# Redesigning a nanobody against a HigA family antidote protein

The surface this nanobody covered was mostly helical, with short loops alongside, and mixed leucines and phenylalanines with several glutamates. It belongs to a bacterial addiction module antidote protein of the HigA family.

Target sequence: MKTRDRRPTSVGEMLKEEFLLPLGLTQREFAEHLGLEVKAINRLVNNKTSISPIMALKIASALGTTPEFWMNLQIANDLWELKNSDIELPRPISA

Starting nanobody: QVQLVESGGGLVQAGGSLRLSCAASGFTSDIYLMAWYRQAPGKEREWVAAIIVGTGGTRYADSVKGRFTISRDNAKNTVYLQMNSLKPEDTAVYYCNVGTLGGGAYVESYWGQGTQVTVSA

In silico complex, binder last:
């Protein structure tokens, strides 16, 4: 159970902790349902790869979410990571 | 305010049946998952069954498969657990769990207070 975190939930954490575990699905079972190798699901769960639009469509179809559910999660995580890095950003354009 | 209210627990003899209910109210975010967990004294909380709100798909722990049925009333945001052929090892506090996704991609997980199920030999 996730108790408290100010950062967005990662795509991998969402898939594993909020869908697969509560549904009693192993990563292998889920991969088989999607017609994928278990390695592909393992990489998503461990945040070793970003979720693509095609993967978001497949996962959304299987789990009864929208594909935007997953894509927006990825965007939120990417922006959070960049905002918490030492990235150099340009100044606003003056009027 | 968000509320999850479990009911239907009690004392029953082995082989008997109970039907648990969990009424969800006050949610402003869409519920994507409803599940039942249980916790016996001195043990960790364990997953029992889940229903995917969008598809109606259900999954069960091996220990309850064929005996328990999870279902949902879409109109009332209520999830049920029909428990048949109960065994003493099913004795536990049963918890309703609801998952939502709020704005900004924040997962919220809500738990009921639990309802006691006691199965006597």
């Amino acid at each position: 159970m996730k108790t408290r975190d100010r950062r967005p939930t990662s795509v991998g954490e969402m898939l594993k902790e909020e869908f697969l575990l509560p549904l009693g699905l192993t990563q292998r079972e889920f991969a088989e349902h999607l017609g994928l190798e278990v390695k592909a699901i393992n990489r998503l769960v461990n945040n070793k790869t970003s979720i693509s639009p095609i993967m978001a469509l497949k996962i959304a179809s299987a789990l009864g979410t929208t594909p935007e559910f997953w894509m927006n999660l990825q965007i939120a995580n990417d922006l959070w990571e960049l905002k918490n890095s030492d990235i150099e950003l340009p100044r606003p354009i003056s009027a | 305010q968000v509320q999850l209210v479990e009911s239907g627990g009690g004392l029953v003899q082995a082989g008997g049946s109970l039907r648990l209910s969990c009424a969800a109210s006050g949610f402003t975010s869409d519920i994507y998952l409803m599940a039942w967990y249980r916790q016996a004294p001195g043990k960790e909380r364990e997953w029992v069954a889940a229903i995917i709100v969008g598809t109606g798909g259900t999954r069960y722990a091996d220990s309850v498969k064929g005996r328990f049925t999870i279902s949902r009333d879409n109109a009332k945001n209520t999830v049920y657990l029909q428990m048949n052929s109960l065994k003493p090892e099913d004795t536990a506090v049963y918890y309703c769990n609801v998952g939502t996704l709020g704005g900004g991609a924040y997962v919220e997980s809500y738990w009921g207070q639990g309802t006691q199920v006691t199965v006597s030999a």

Every structure and outcome here came from computational prediction, and none was confirmed by experiment. Numbering is sequential along each chain, with no antibody scheme. Each round was compared with the reference, the best design up to that point. The first reference was the starting nanobody, which had no reliably modelled binding pose.

## Round 1

With T55→D/Y106→H, predicted affinity was lower. These changes put an acid in the binder's CDR2 and a smaller, more polar ring in CDR3. Neither version docked convincingly, so there were no contacts to explain the drop.

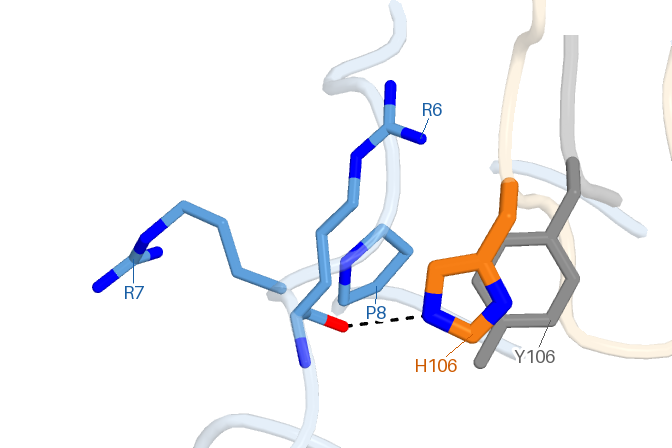
Binder Y106→H near target R6, R7 and P8, with the old side chain in gray, the new one in orange and target residues in blue. Each close-up shows one of several predicted models, with close polar atoms joined by dashes; some don't hold up in repeat predictions, and the text doesn't count them.

## Round 2

The CDR2 pair I52→N/R59→H also lowered predicted affinity. It gave up a hydrophobic side chain and a long, positively charged one, but the pose stayed too uncertain to say which mattered.

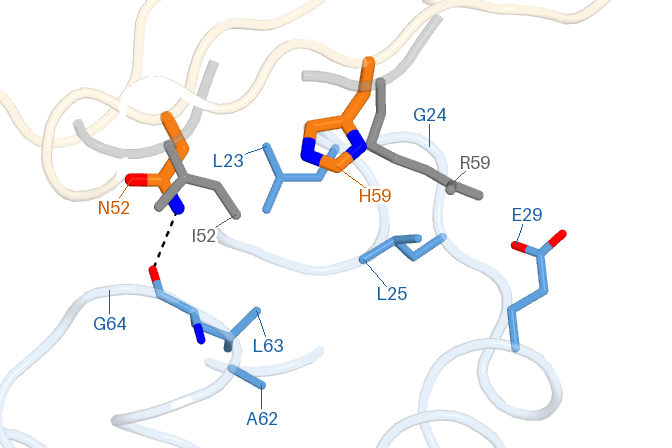
Binder I52→N/R59→H with target L23, G24, L25, E29 and L63.

## Round 3

Predicted affinity decreased with A50→L/L101→Y. Extra bulk in CDR2 and a hydroxyl-bearing ring in CDR3 still left the binder without a dependable pose.

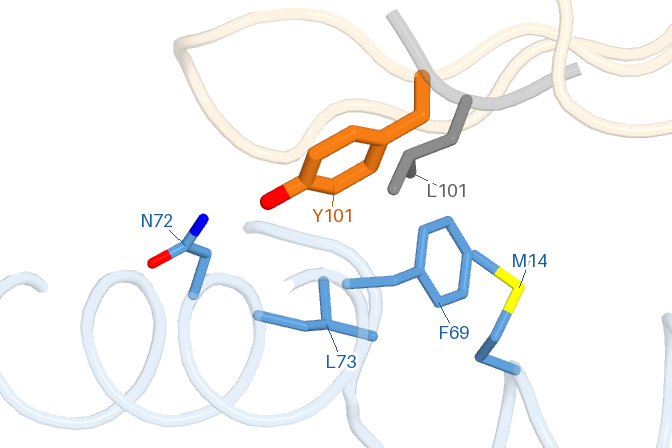
Binder L101→Y with target M14, F69, N72 and L73.

## Round 4

For Y32→F/L33→D, predicted affinity was lower. CDR1 lost a hydroxyl and traded a hydrophobic residue for an acid. Again no trustworthy contacts emerged, and the starting design remained the reference.

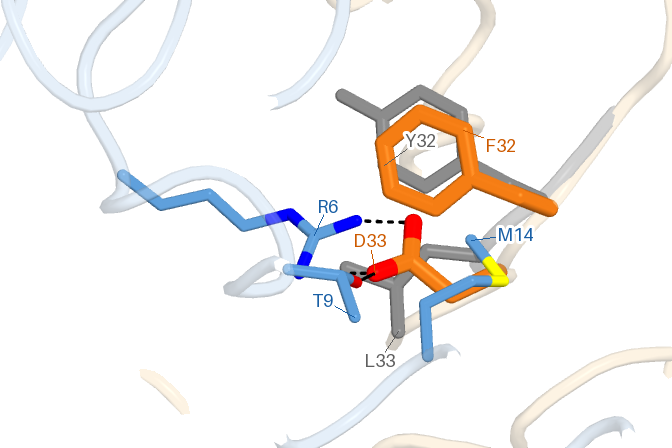
Binder Y32→F/L33→D with target R6, T9 and M14, the old binder overlaid on the new pose.

## Round 5

L33→I/L101→F increased predicted affinity greatly and became the reference. A well-defined pose appeared, with the binder's I33 in CDR1 against target P22 and L23, and its F101 in CDR3 against target F69.

A branched aliphatic side chain suits a proline and leucine surface, while phenylalanine offers another aromatic ring a broad nonpolar partner. The two contacts plausibly anchored the binder together, though their separate contributions were unknown.

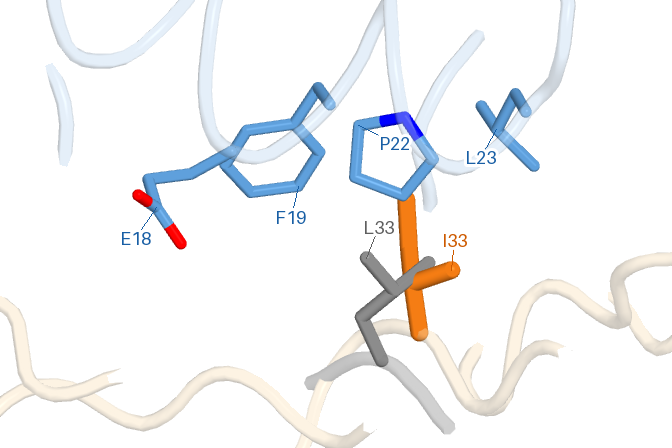
Binder L33→I with target E18, F19, P22 and L23.

## Round 6

Predicted affinity was much lower after A105→G/E108→S, and the pose became unreliable. The binder's A105 had rested against target L73, whereas E108 had no consistent partner. Glycine removed that methyl group and may have loosened CDR3, but the contacts could not account for so large a loss.

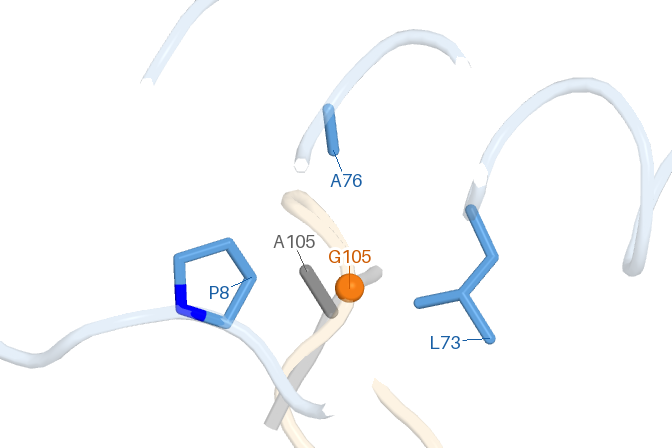
Binder A105→G with target P8, L73 and A76.

## Round 7

Y32→R/F101→W decreased predicted affinity. The binder's R32 touched target F19 as the tyrosine had, and W101 kept F69 while also reaching M14. Binder Y106 gained packing and a hydrogen bond with target R4. These added contacts did not explain the result, and the pair was dropped.

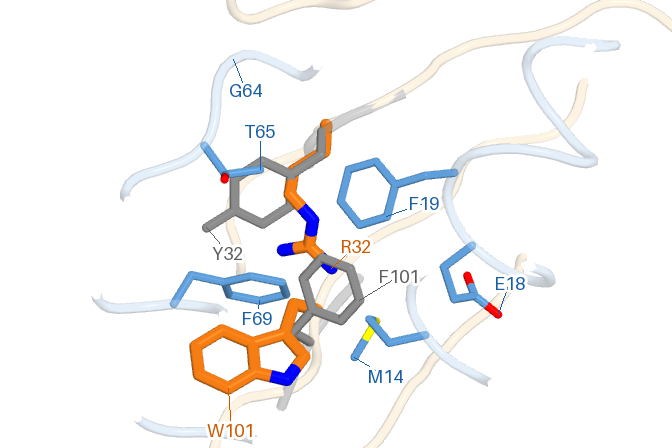
Binder Y32→R/F101→W with target M14, E18, F19, T65 and F69.

## Round 8

With A50→V/G99→L, predicted affinity decreased sharply and no credible pose remained. The binder's A50 had sat against target L23, while G99 had no stable contact. Crowding at position 50 would fit both this result and round 3, although leucine at 99 could also have been responsible.

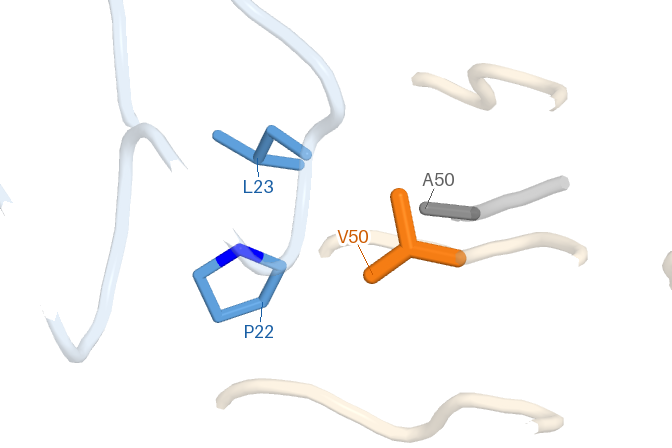
Binder A50→V with target P22 and L23.

## Round 9

T100→S/A105→G gave higher predicted affinity, and both changes were kept. Binder position 100 had no regular target contact before or after. G105 gave up alanine's packing on target L73 and hydrogen bonded to T9, including a bond between the two backbones.

Glycine's flexibility may have allowed that approach. The same change had been part of the large loss in round 6, so its effect could not be judged apart from the rest of the loop.

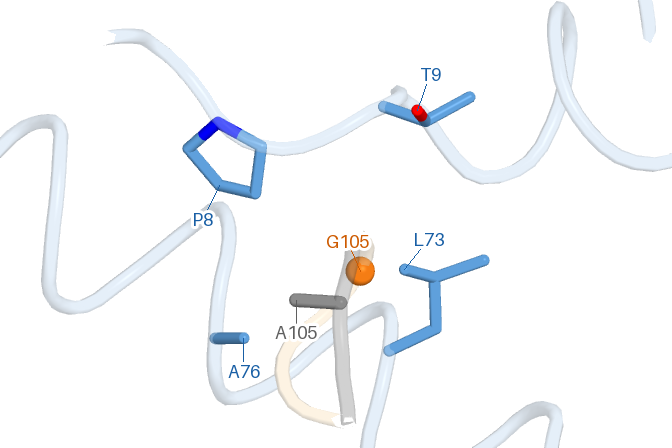
Binder A105→G with target P8, T9, L73 and A76.

## Round 10

Predicted affinity increased with G99→R/S109→N, making this the reference. Where glycine had made no lasting contact, the binder's R99 formed a salt bridge with target E18 and lay against P22. Position 109 stayed uninvolved. Binder Y32 gained a hydrogen bond to the E18 backbone but left T65 and F69, and I33 lost P22.

Arginine was the likelier contributor, since its charged tip complements glutamate and its long stem can cover proline. Leucine, tried in round 8, had no such charge.

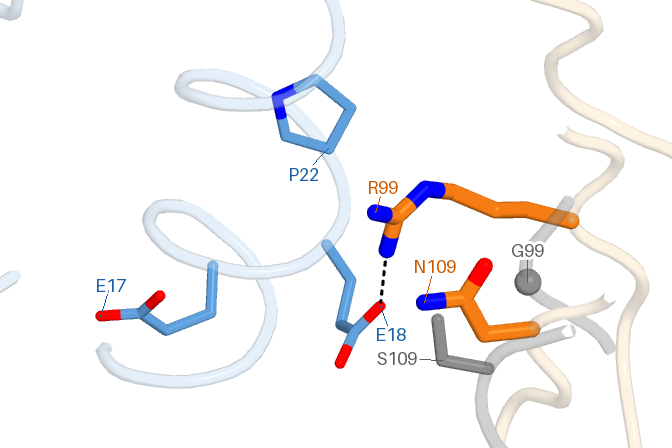
Binder G99→R/S109→N with target E17, E18 and P22.

## Round 11

After R59→L/F101→M, predicted affinity was far lower, with no reliable pose. The binder's R59 had hydrogen bonded to the backbone of target L23 and G24, packed against L23 and L25, and formed a salt bridge with E29. Leucine could supply none of those polar interactions. Methionine also removed the ring facing target F69, so either change could have been costly.

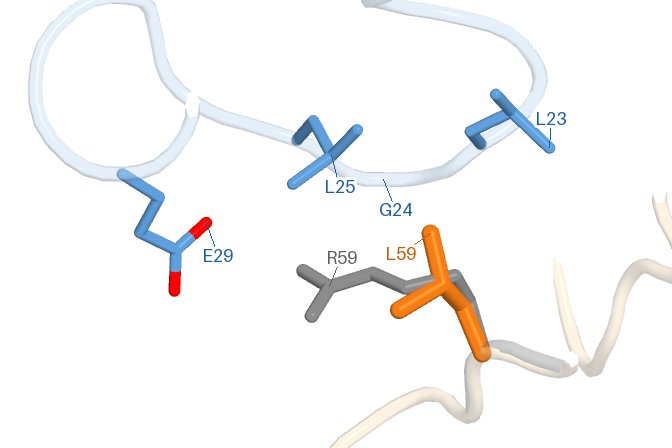
Binder R59→L with target L23, G24, L25 and E29, the variant overlaid on the earlier design's pose.

## Round 12

R59→G/F101→L likewise produced a large decrease in predicted affinity. The binder's G59 only grazed target P22, while L101 still met F69 and added L73. Binder Y32 moved onto target M14 and the E18 side chain, and both I33 and A50 lost L23. The missing arginine network probably weakened the hold around L23, though the loss of phenylalanine may have contributed.

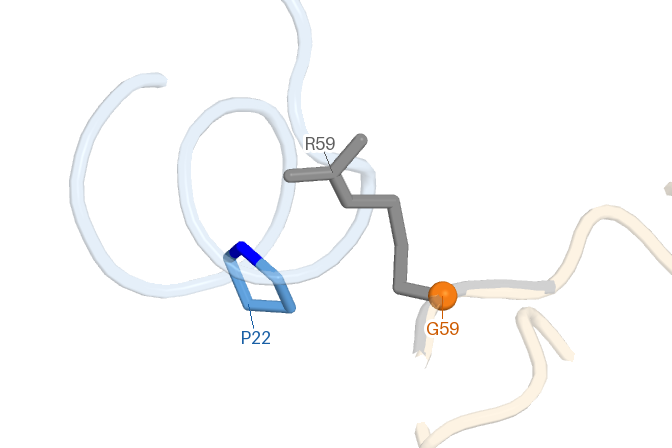
Binder R59→G with target P22, the old binder overlaid on the new pose.

## Round 13

Predicted affinity was essentially unchanged by Y32→S/G54→N, so the reference stayed. Serine lost the binder tyrosine's hydrogen bond to the target E18 backbone and its packing on F19. In CDR2, N54 turned a faint contact with target G64 into packing and a backbone hydrogen bond, and I33 regained P22. Gains and losses may have cancelled, or neither position mattered much.

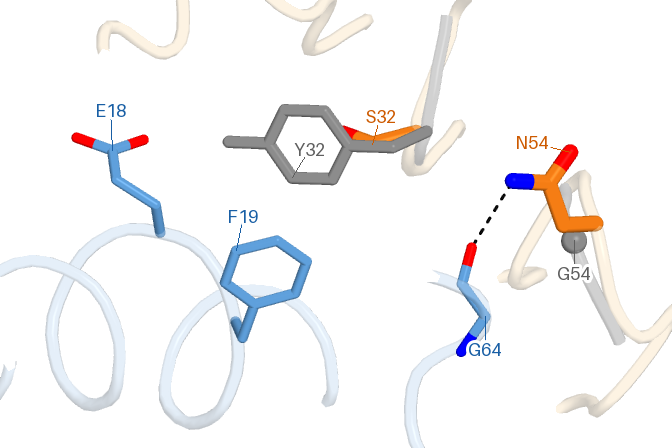
Binder Y32→S/G54→N with target E18, F19 and G64.

## Round 14

With I33→L/A50→I, predicted affinity was much lower. The pose shifted: binder position 33 left target F19 and L23, position 50 left L23, and both ended up on P22. Framework residue W47 lost its packing and backbone hydrogen bond with P22, while Y32 found new contacts with E18 and F69. Both changes were hydrophobic, which suggests that shape and size mattered around target L23.

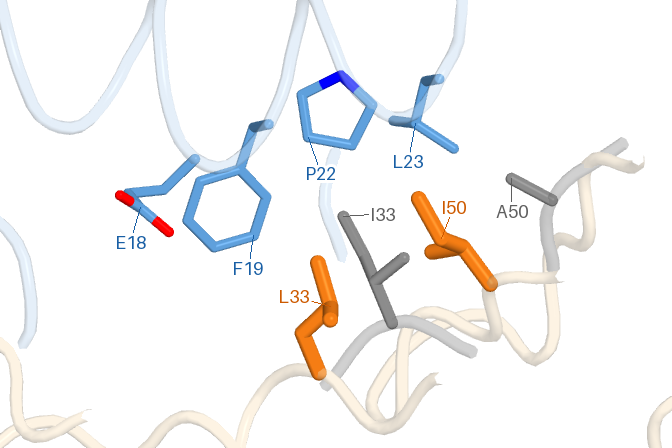
Binder I33→L/A50→I with target E18, F19, P22 and L23.

## Round 15

A50→I/Y106→D decreased predicted affinity steeply, leaving the pose uncertain. The binder's Y106 had lain against target R6 and P8 and hydrogen bonded to the R6 backbone, a reach that short aspartate would struggle to match. A larger residue at binder position 50 again accompanied a loss, consistent with limited room beside target L23, though it was never tested alone.

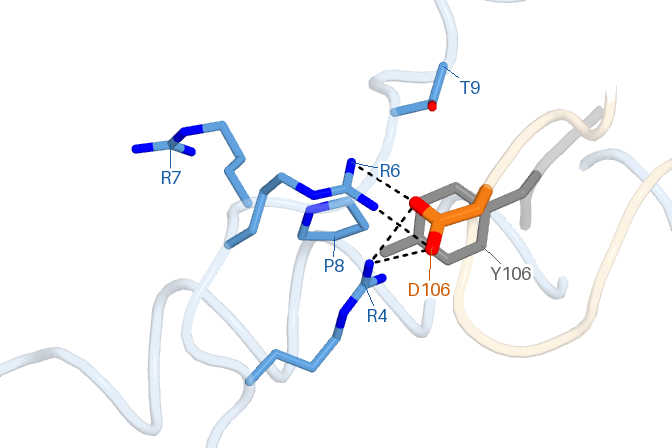
Binder Y106→D with target R4, R6, R7, P8 and T9.

## Round 16

Predicted affinity was higher with G105→N/E108→S, and both were carried forward. The binder's G105 had by now only brushed target T9, M14 and L73, whereas N105 packed against L73. Binder V107 gained F69 as Y106 lost P8, and position 108 still had no steady partner.

CDR3 may have settled more closely onto the hydrophobic surface. E108→S had also featured in round 6, another sign that changes in this loop depended on their neighbours.

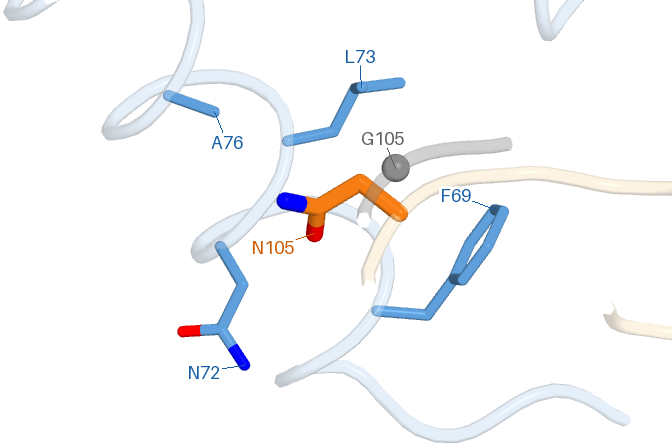
Binder G105→N with target F69, N72, L73 and A76.

## Round 17

Y32→A/R99→G made predicted affinity far lower. The binder's A32 still touched target F19 but lost the hydrogen bond to the E18 backbone. G99 lost the salt bridge and P22 packing, retaining only a trace of contact with E18. Binder V107 left F69, and new contacts from F101 to F19, N105 to T9 and Y106 to R6 did not compensate.

Since losing Y32 had been tolerated in round 13, albeit alongside another change, removing the arginine was the more probable cause.

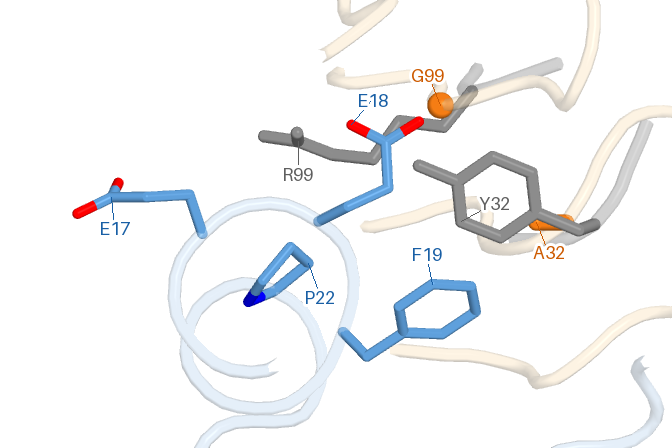
Binder Y32→A/R99→G with target E17, E18, F19 and P22.

## What this target wants from a binder

The best design came from round 16, with a confidently modelled interface and far higher predicted affinity than the start. It carried L33→I/G99→R/T100→S/L101→F/A105→N/E108→S/S109→N.

Final nanobody: QVQLVESGGGLVQAGGSLRLSCAASGFTSDIYIMAWYRQAPGKEREWVAAIIVGTGGTRYADSVKGRFTISRDNAKNTVYLQMNSLKPEDTAVYYCNVRSFGGGNYVSNYWGQGTQVTVSA

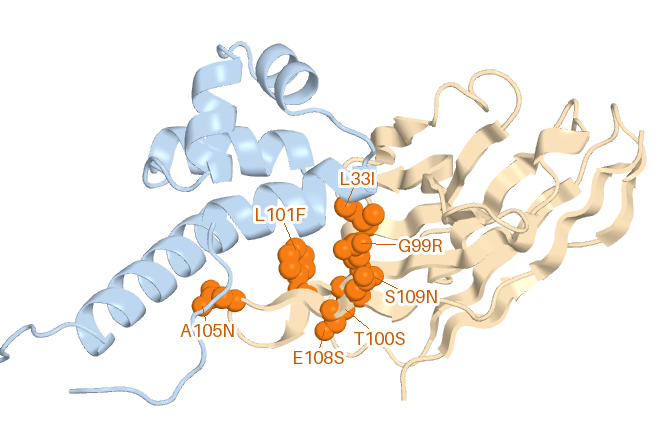
The final complex, with the target in pale blue, the binder in pale orange and side chains that differ from the start as orange spheres.

The predictions favor close hydrophobic cover of two target patches. Around F19, P22 and L23, that meant branched I33, small A50, I52 and framework W47 on the binder. On the patch formed by M14, T65, F69 and L73, it meant aromatic F101, supported by V107 and N105.

They also favor arginines that pair charge with packing: binder R59 reaching target E29 and the L23 and G24 backbone, and binder R99 bridging to E18 across P22. Binder Y32 contacted E18 and F19 but seemed more replaceable.

Because changes always came in pairs, each preference remains an inference. The predictions argue against enlarging binder position 50, removing either arginine, or replacing I33 or F101 merely with another hydrophobic residue.